Q: How does a binder grip a site where a tryptophan's greasy ring sits among charged side chains? The target is a Thoeris anti-defense Tad2 family protein from Limosilactobacillus, and the binder is a nanobody.

Target: MKISEAIEKAEKAGTNRGIRQTTKWEDLRIVPTDTDKCCLVYEGDKLLSSRWNPKKEDLVADDWTLA

Starting nanobody: DVQLVESGGGLVQAGGSLRVSCAASGRTSSLSYTGWFRQAPGKEREFVAAIRLSRGSTYYADSVKGRFTISRDSAKNTVYLQMNSLKPEDTAVYYCAAVTSFVISKEEFYRKANYWGQGTQVTVSS

A: It has to accommodate ring and charges together. Every structure and outcome here is a model's prediction, not an experimental finding. Numbering is sequential along each chain, not by an antibody scheme.

The nanobody surrounds target Trp25 with Tyr33, Phe47, Tyr59, Val103, Lys106 and Phe109, drawn from its framework and all three binding loops, or CDRs. Its Arg52 and Arg55 form salt bridges with target Glu43, and its Lys65 forms one with target Glu26. Each round is compared with the parent, the best design so far.

Q: What happens with Tyr59→Phe in CDR2 and Val103→Leu in CDR3?

A: The pair scores far below the parent. Phenylalanine lacks the hydroxyl of Tyr59, which hydrogen-bonds to target Asp27 and Glu43, while leucine adds bulk beside target Trp25. No reliable pose emerges, so either could be responsible.

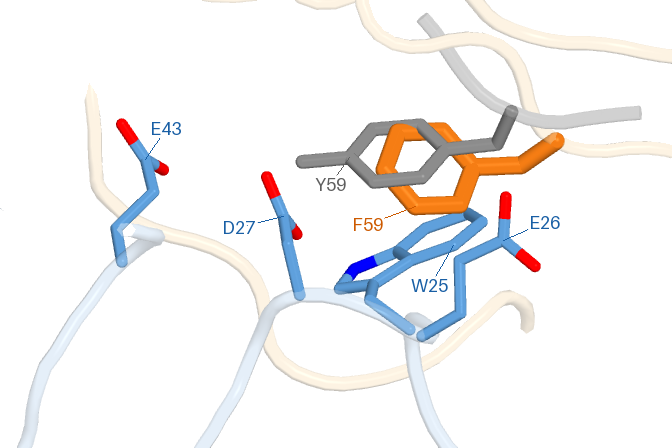
Tyr59→Phe near target Trp25, Asp27 and Glu43, with the old side chain gray, the new one orange and target residues blue. Dashes in these pictures mark polar contacts in a single prediction; the description keeps to bonds found in a majority of the models.

Q: And Ser57→Asp in CDR2 with Val103→Ala?

A: The predicted effect is strongly negative, and the binder's placement becomes uncertain. Ser57 grazes target Asp27 and Glu43, which might repel another acid. Alanine also trims a side chain resting on target Trp25.

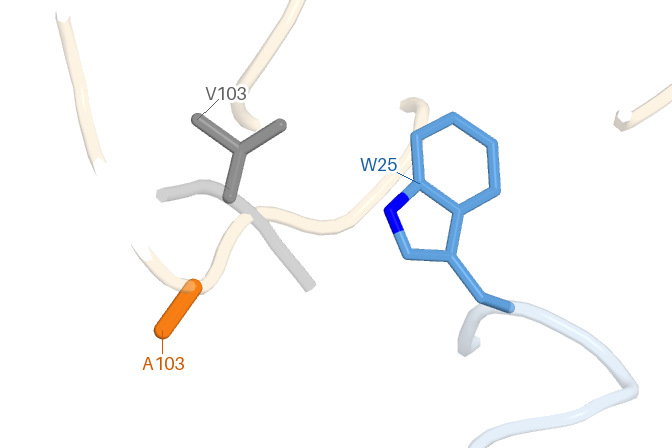
Val103→Ala beside target Trp25, overlaid on the parent's pose.

Q: What about Arg55→Asn in CDR2 and Ile104→Leu in CDR3?

A: This is expected to hurt. Arg55's salt bridge with target Glu43 becomes a hydrogen bond, and binder Arg52 and Tyr59 also lose contacts with that acid. Leu104 keeps the backbone hydrogen bond to target Trp25 but leaves target Lys24.

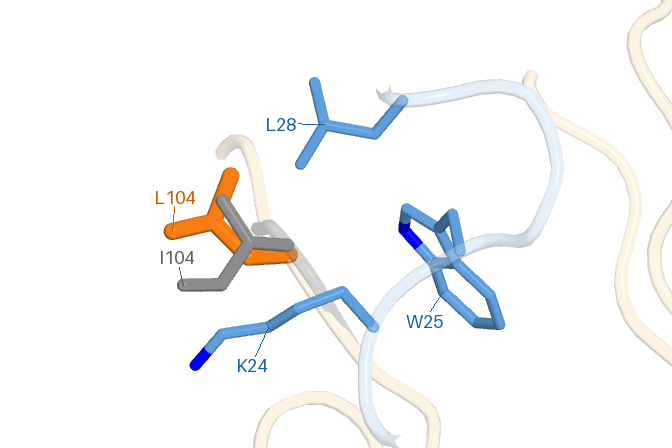
Ile104→Leu with target Lys24, Trp25 and Leu28.

Q: How do Tyr59→Ser and, in CDR3, Phe102→Tyr fare?

A: The variant is predicted to bind much worse, with no dependable pose. Serine removes a ring lying against target Trp25 and Asp27, and tyrosine may bring a hydroxyl toward the target's nonpolar Leu48.

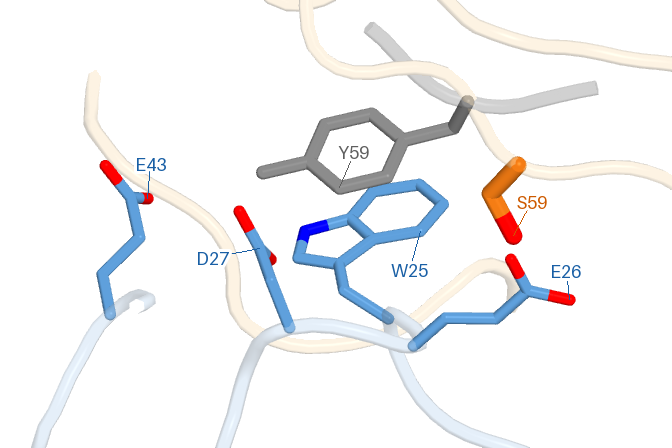
Tyr59→Ser near target Trp25, Asp27 and Glu43.

Q: What of Tyr59→Arg with Ser105→Lys in CDR3?

A: It also scores far below the parent and cannot be placed reliably. Losing the aromatic ring may be costly, as may a positive charge where Ser105 touches target Lys24.

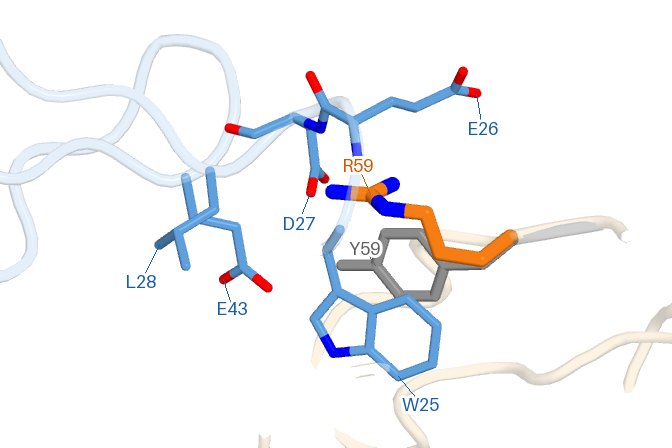
Tyr59→Arg near target Trp25, Asp27 and Glu43, overlaid on the parent's pose.

Q: And Tyr33→Met in CDR1 with Phe109→Leu in CDR3?

A: The predicted effect is about neutral, so the parent stays. Met33 still lies against target Trp25, Leu109 only brushes it, and binder Val103 stops packing there. This part of the enclosure seems tolerant.

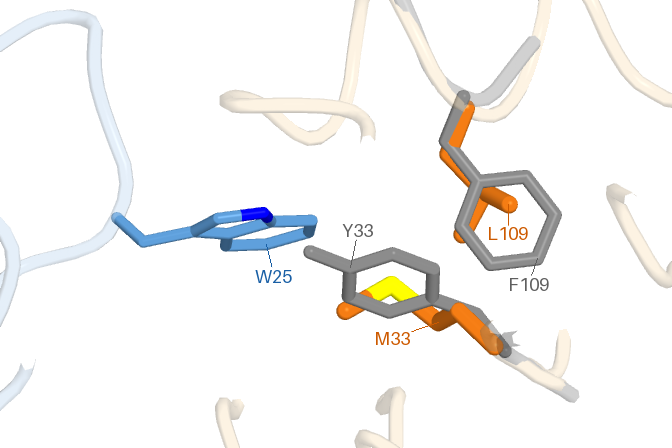
Tyr33→Met and Phe109→Leu around target Trp25.

Q: What do Ile104→Glu and Phe109→Tyr do?

A: They are expected to help, and both enter the new parent. Glu104 keeps isoleucine's contacts with target Lys24, Trp25 and Leu28 and adds a salt bridge to Lys24. Tyr109 stays against Trp25. The bridge is a plausible cause, though not isolated, and the gain comes despite binder Arg55 nearing the target's positive Lys46.

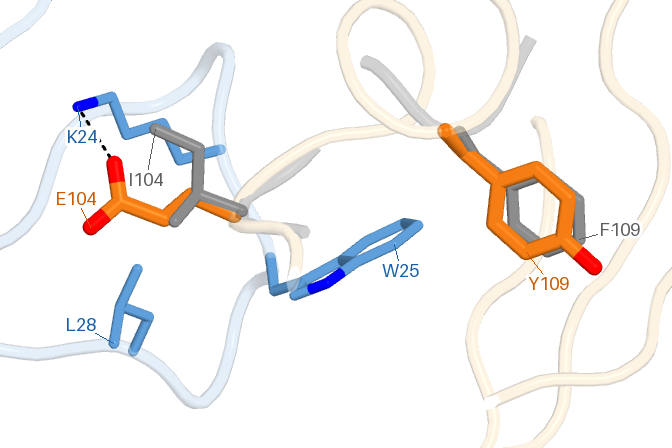
Ile104→Glu and Phe109→Tyr with target Lys24, Trp25 and Leu28.

Q: On that parent, what about Tyr59→Phe with Val103→Trp?

A: Predicted binding is much worse, with no trustworthy pose. Phenylalanine cannot supply tyrosine's hydrogen bond to target Asp27, and a bulky residue 103 may disturb its own backbone bond to target Trp25.

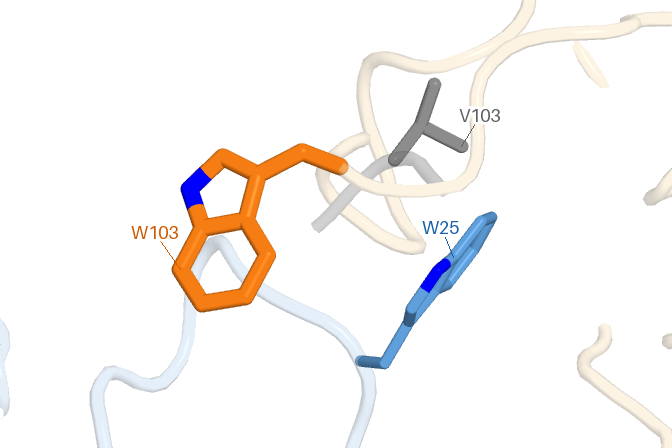
Val103→Trp beside target Trp25, overlaid on the parent's pose.

Q: And Tyr59→His with Tyr109→Phe?

A: This scores about level with the parent and is not kept. His59 stays on target Trp25 but releases Asp27, and Phe109 makes no lasting contact. The hydrogen bond to target Asp27 therefore looks dispensable here.

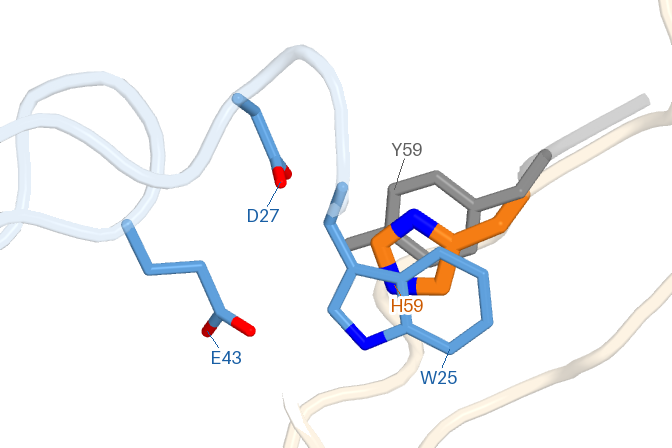
Tyr59→His near target Trp25, Asp27 and Glu43.

Q: What follows from Phe102→Leu and Glu104→Asp?

A: The predicted effect is large and negative. Leu102 loses target Leu48, while the shorter Asp104 retains the salt bridge and backbone bond but loses target Leu28. Charge pairing apparently cannot replace nonpolar contact with these leucines.

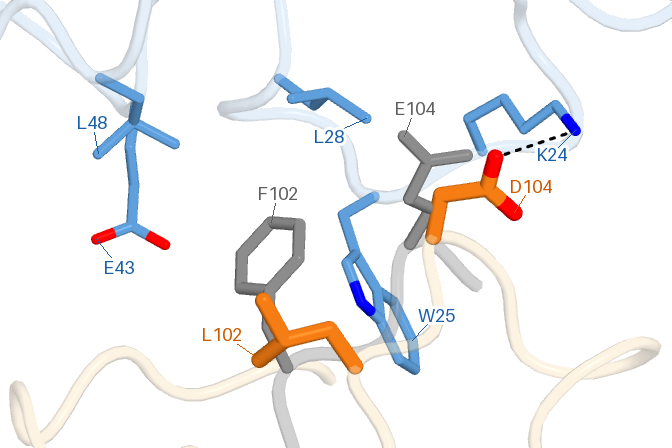
Glu104→Asp and Phe102→Leu with target Lys24, Leu28 and Leu48.

Q: How about Ser57→Thr with Tyr59→His?

A: Predicted binding is essentially unchanged, and the parent stands. Thr57 gains packing and a hydrogen bond with target Glu43, while His59 lets go of target Asp27 and Tyr33 of target Trp25. Gains and losses may cancel.

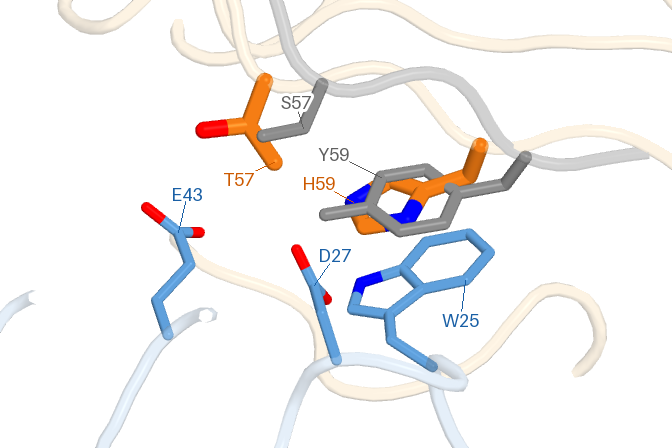
Tyr59→His and Ser57→Thr near target Trp25, Asp27 and Glu43.

Q: And Arg55→Lys with Ser105→Thr?

A: The variant scores below the parent. Lysine hydrogen-bonds to the backbone of target Glu43 but loses the salt bridge, and binder Tyr109 slips off target Trp25. Thr105 still touches target Lys24, making the lysine the likelier cause.

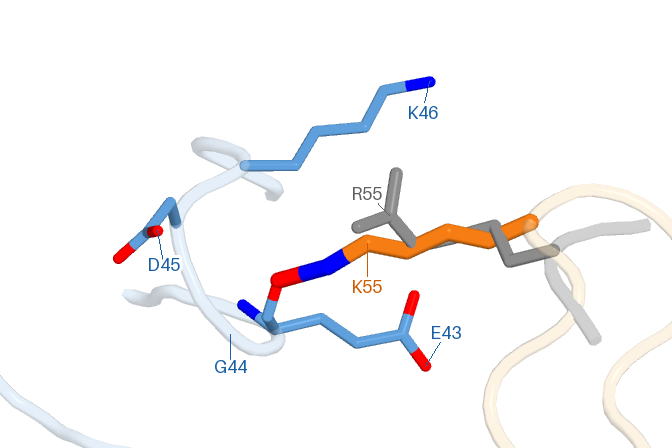
Arg55→Lys beside target Glu43 and Lys46.

Q: What about Ser57→Arg with Tyr109→Leu?

A: This design is predicted to bind better and becomes the parent. Arg57 lies along target Asp27 and Glu43, which serine scarcely reaches, and forms a salt bridge with Asp27. Leu109 only skims target Trp25, so the gain probably comes from meeting the acidic patch with a long, positive side chain.

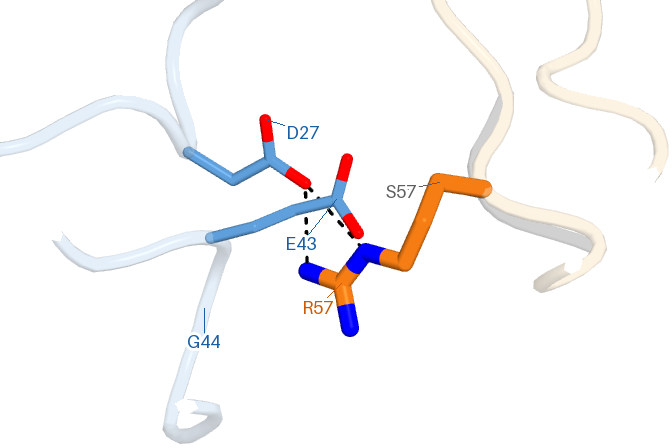
Ser57→Arg with target Asp27, Glu43 and Gly44.

Q: Then Arg57→Lys with Lys106→Phe in CDR3?

A: Together they are expected to hurt. Lys57 touches target Asp27 without a salt bridge and loses target Glu43, whose backbone also loses a hydrogen bond from binder Arg55. Phe106 remains on target Trp25. Arginine's broad, forked tip may matter beyond its charge.

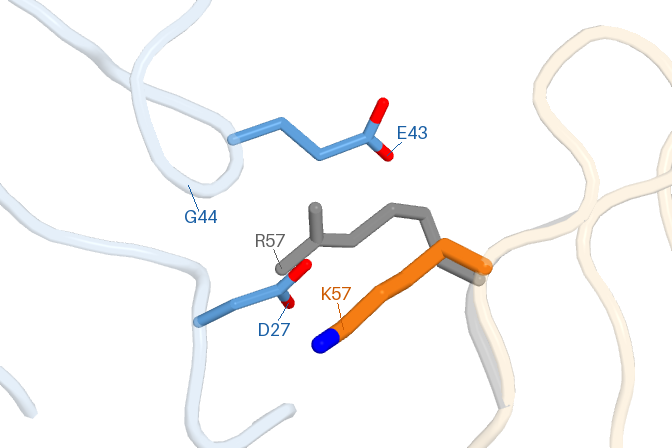
Arg57→Lys with target Asp27, Glu43 and Gly44.

Q: How do Val103→Leu and Lys106→Leu compare?

A: They score far below the parent, leaving no credible pose. Both original residues rest on target Trp25, and leucine's branched end may fit poorly there despite being nonpolar.

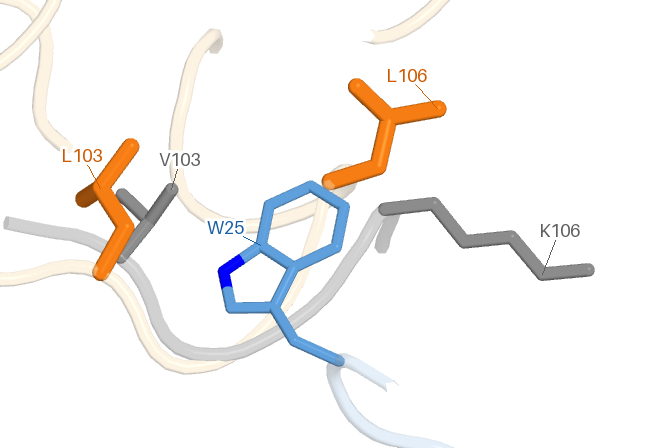
Val103→Leu and Lys106→Leu around target Trp25.

Q: And Arg55→Lys with Ser105→Ala?

A: Expected binding is much worse. Lysine gives up arginine's salt bridge, hydrogen bond and packing with target Glu43, yet stays near the like charge of target Lys46. Ala105 still meets target Lys24, which again points toward position 55.

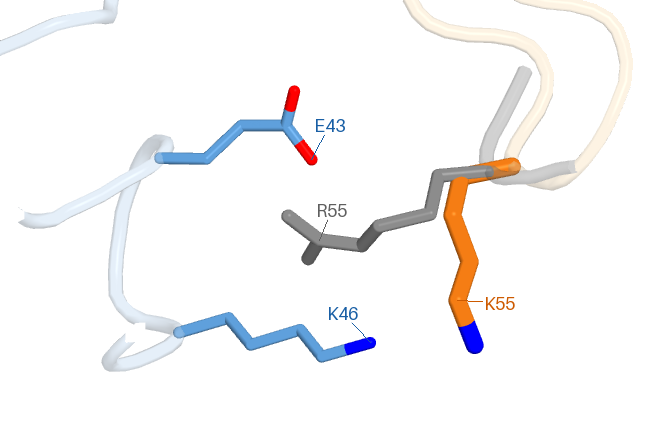
Arg55→Lys near target Glu43 and Lys46.

Q: What do Ser32→Asp and Tyr33→Arg do in CDR1?

A: Their predicted effect is positive, and both are carried forward. Arg33 keeps contact with target Trp25 and adds a salt bridge to target Glu43, seemingly serving both chemistries of the site. Binder Ala50 and Leu109 settle against Trp25 as Val103 loses its packing. Position 32 has no steady contact before or after, so its contribution is unclear.

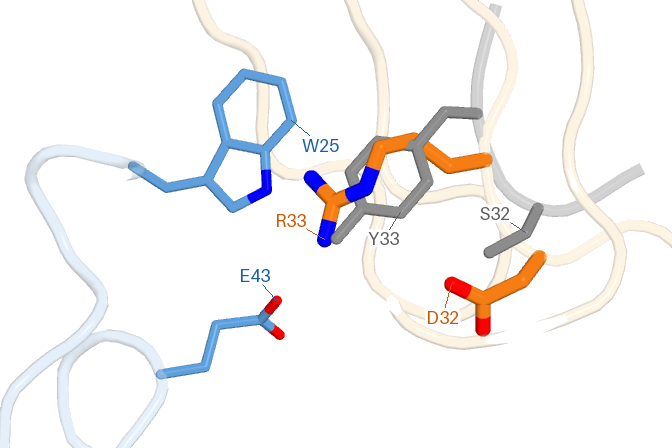
Tyr33→Arg and Ser32→Asp with target Trp25 and Glu43.

Q: What about Arg57→Tyr with Lys106→Trp?

A: That is expected to hurt badly. Tyr57 still covers target Asp27 and Glu43 but cannot form a salt bridge. Trp106 touches target Trp25 while binder Phe47 loses it, perhaps through crowding. Binder Arg55 and Tyr59 also lose hydrogen bonds.

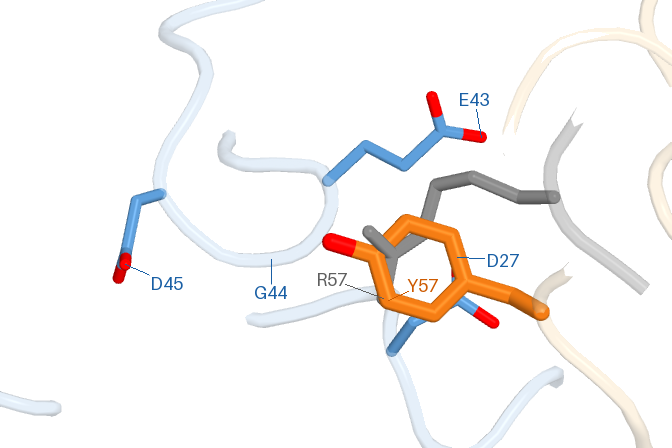
Arg57→Tyr beside target Asp27 and Glu43.

Q: And Tyr59→Trp with Val103→Gly?

A: The pair scores far below the parent, and its pose is unresolved. Tryptophan may be too large beside target Trp25 and Asp27, and glycine may loosen the backbone that bonds to Trp25.

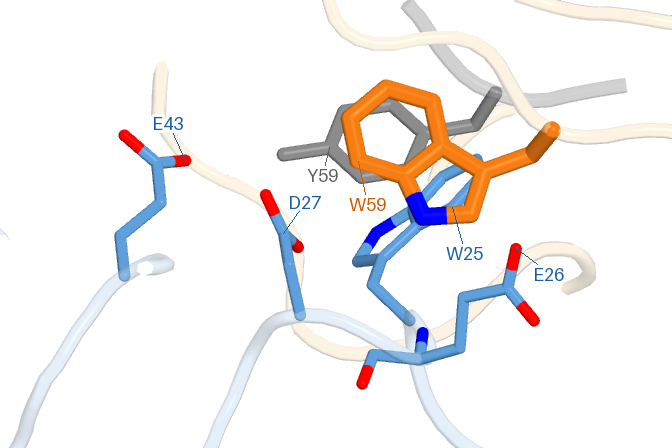
Tyr59→Trp near target Trp25, Asp27 and Glu43.

Q: Which design is best overall?

A: The one carrying Ser32→Asp, Tyr33→Arg, Ser57→Arg, Ile104→Glu and Phe109→Leu. It scores far above the start, with a confidently predicted interface.

Its sequence: DVQLVESGGGLVQAGGSLRVSCAASGRTSSLDRTGWFRQAPGKEREFVAAIRLSRGRTYYADSVKGRFTISRDSAKNTVYLQMNSLKPEDTAVYYCAAVTSFVESKEELYRKANYWGQGTQVTVSS

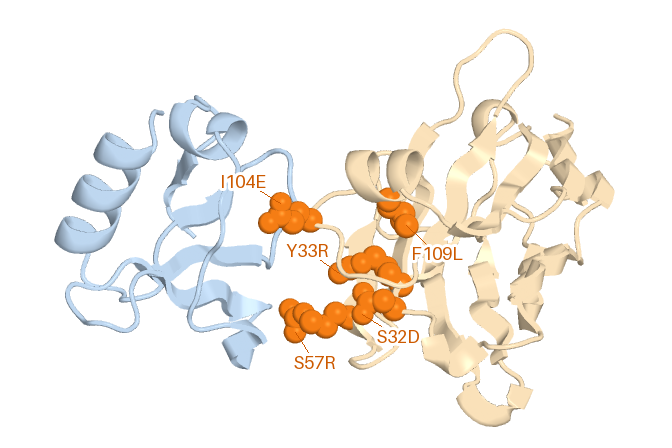
The final complex, with the target pale blue, the binder pale orange and side chains that differ from the start as orange spheres.

Q: So what does this target want from a binder?

A: The predictions favor enclosing target Trp25 with side chains while binder residues 103 and 104 hold it through backbone hydrogen bonds. They favor arginines at 33, 52, 55 and 57 facing target Asp27 and Glu43, glutamate at 104 reaching both target Lys24 and Leu28, and phenylalanine at 102 against target Leu48. Position 59 accepts tyrosine or histidine, and 109 accepts leucine or an aromatic ring.

They disfavor lysine at 55 or 57, an acid at 57, shorter side chains at 102 and 104, the other replacements tried at 59, and changes to Val103, Ser105 or Lys106. Because the substitutions come in pairs, each of these single-position preferences remains an inference.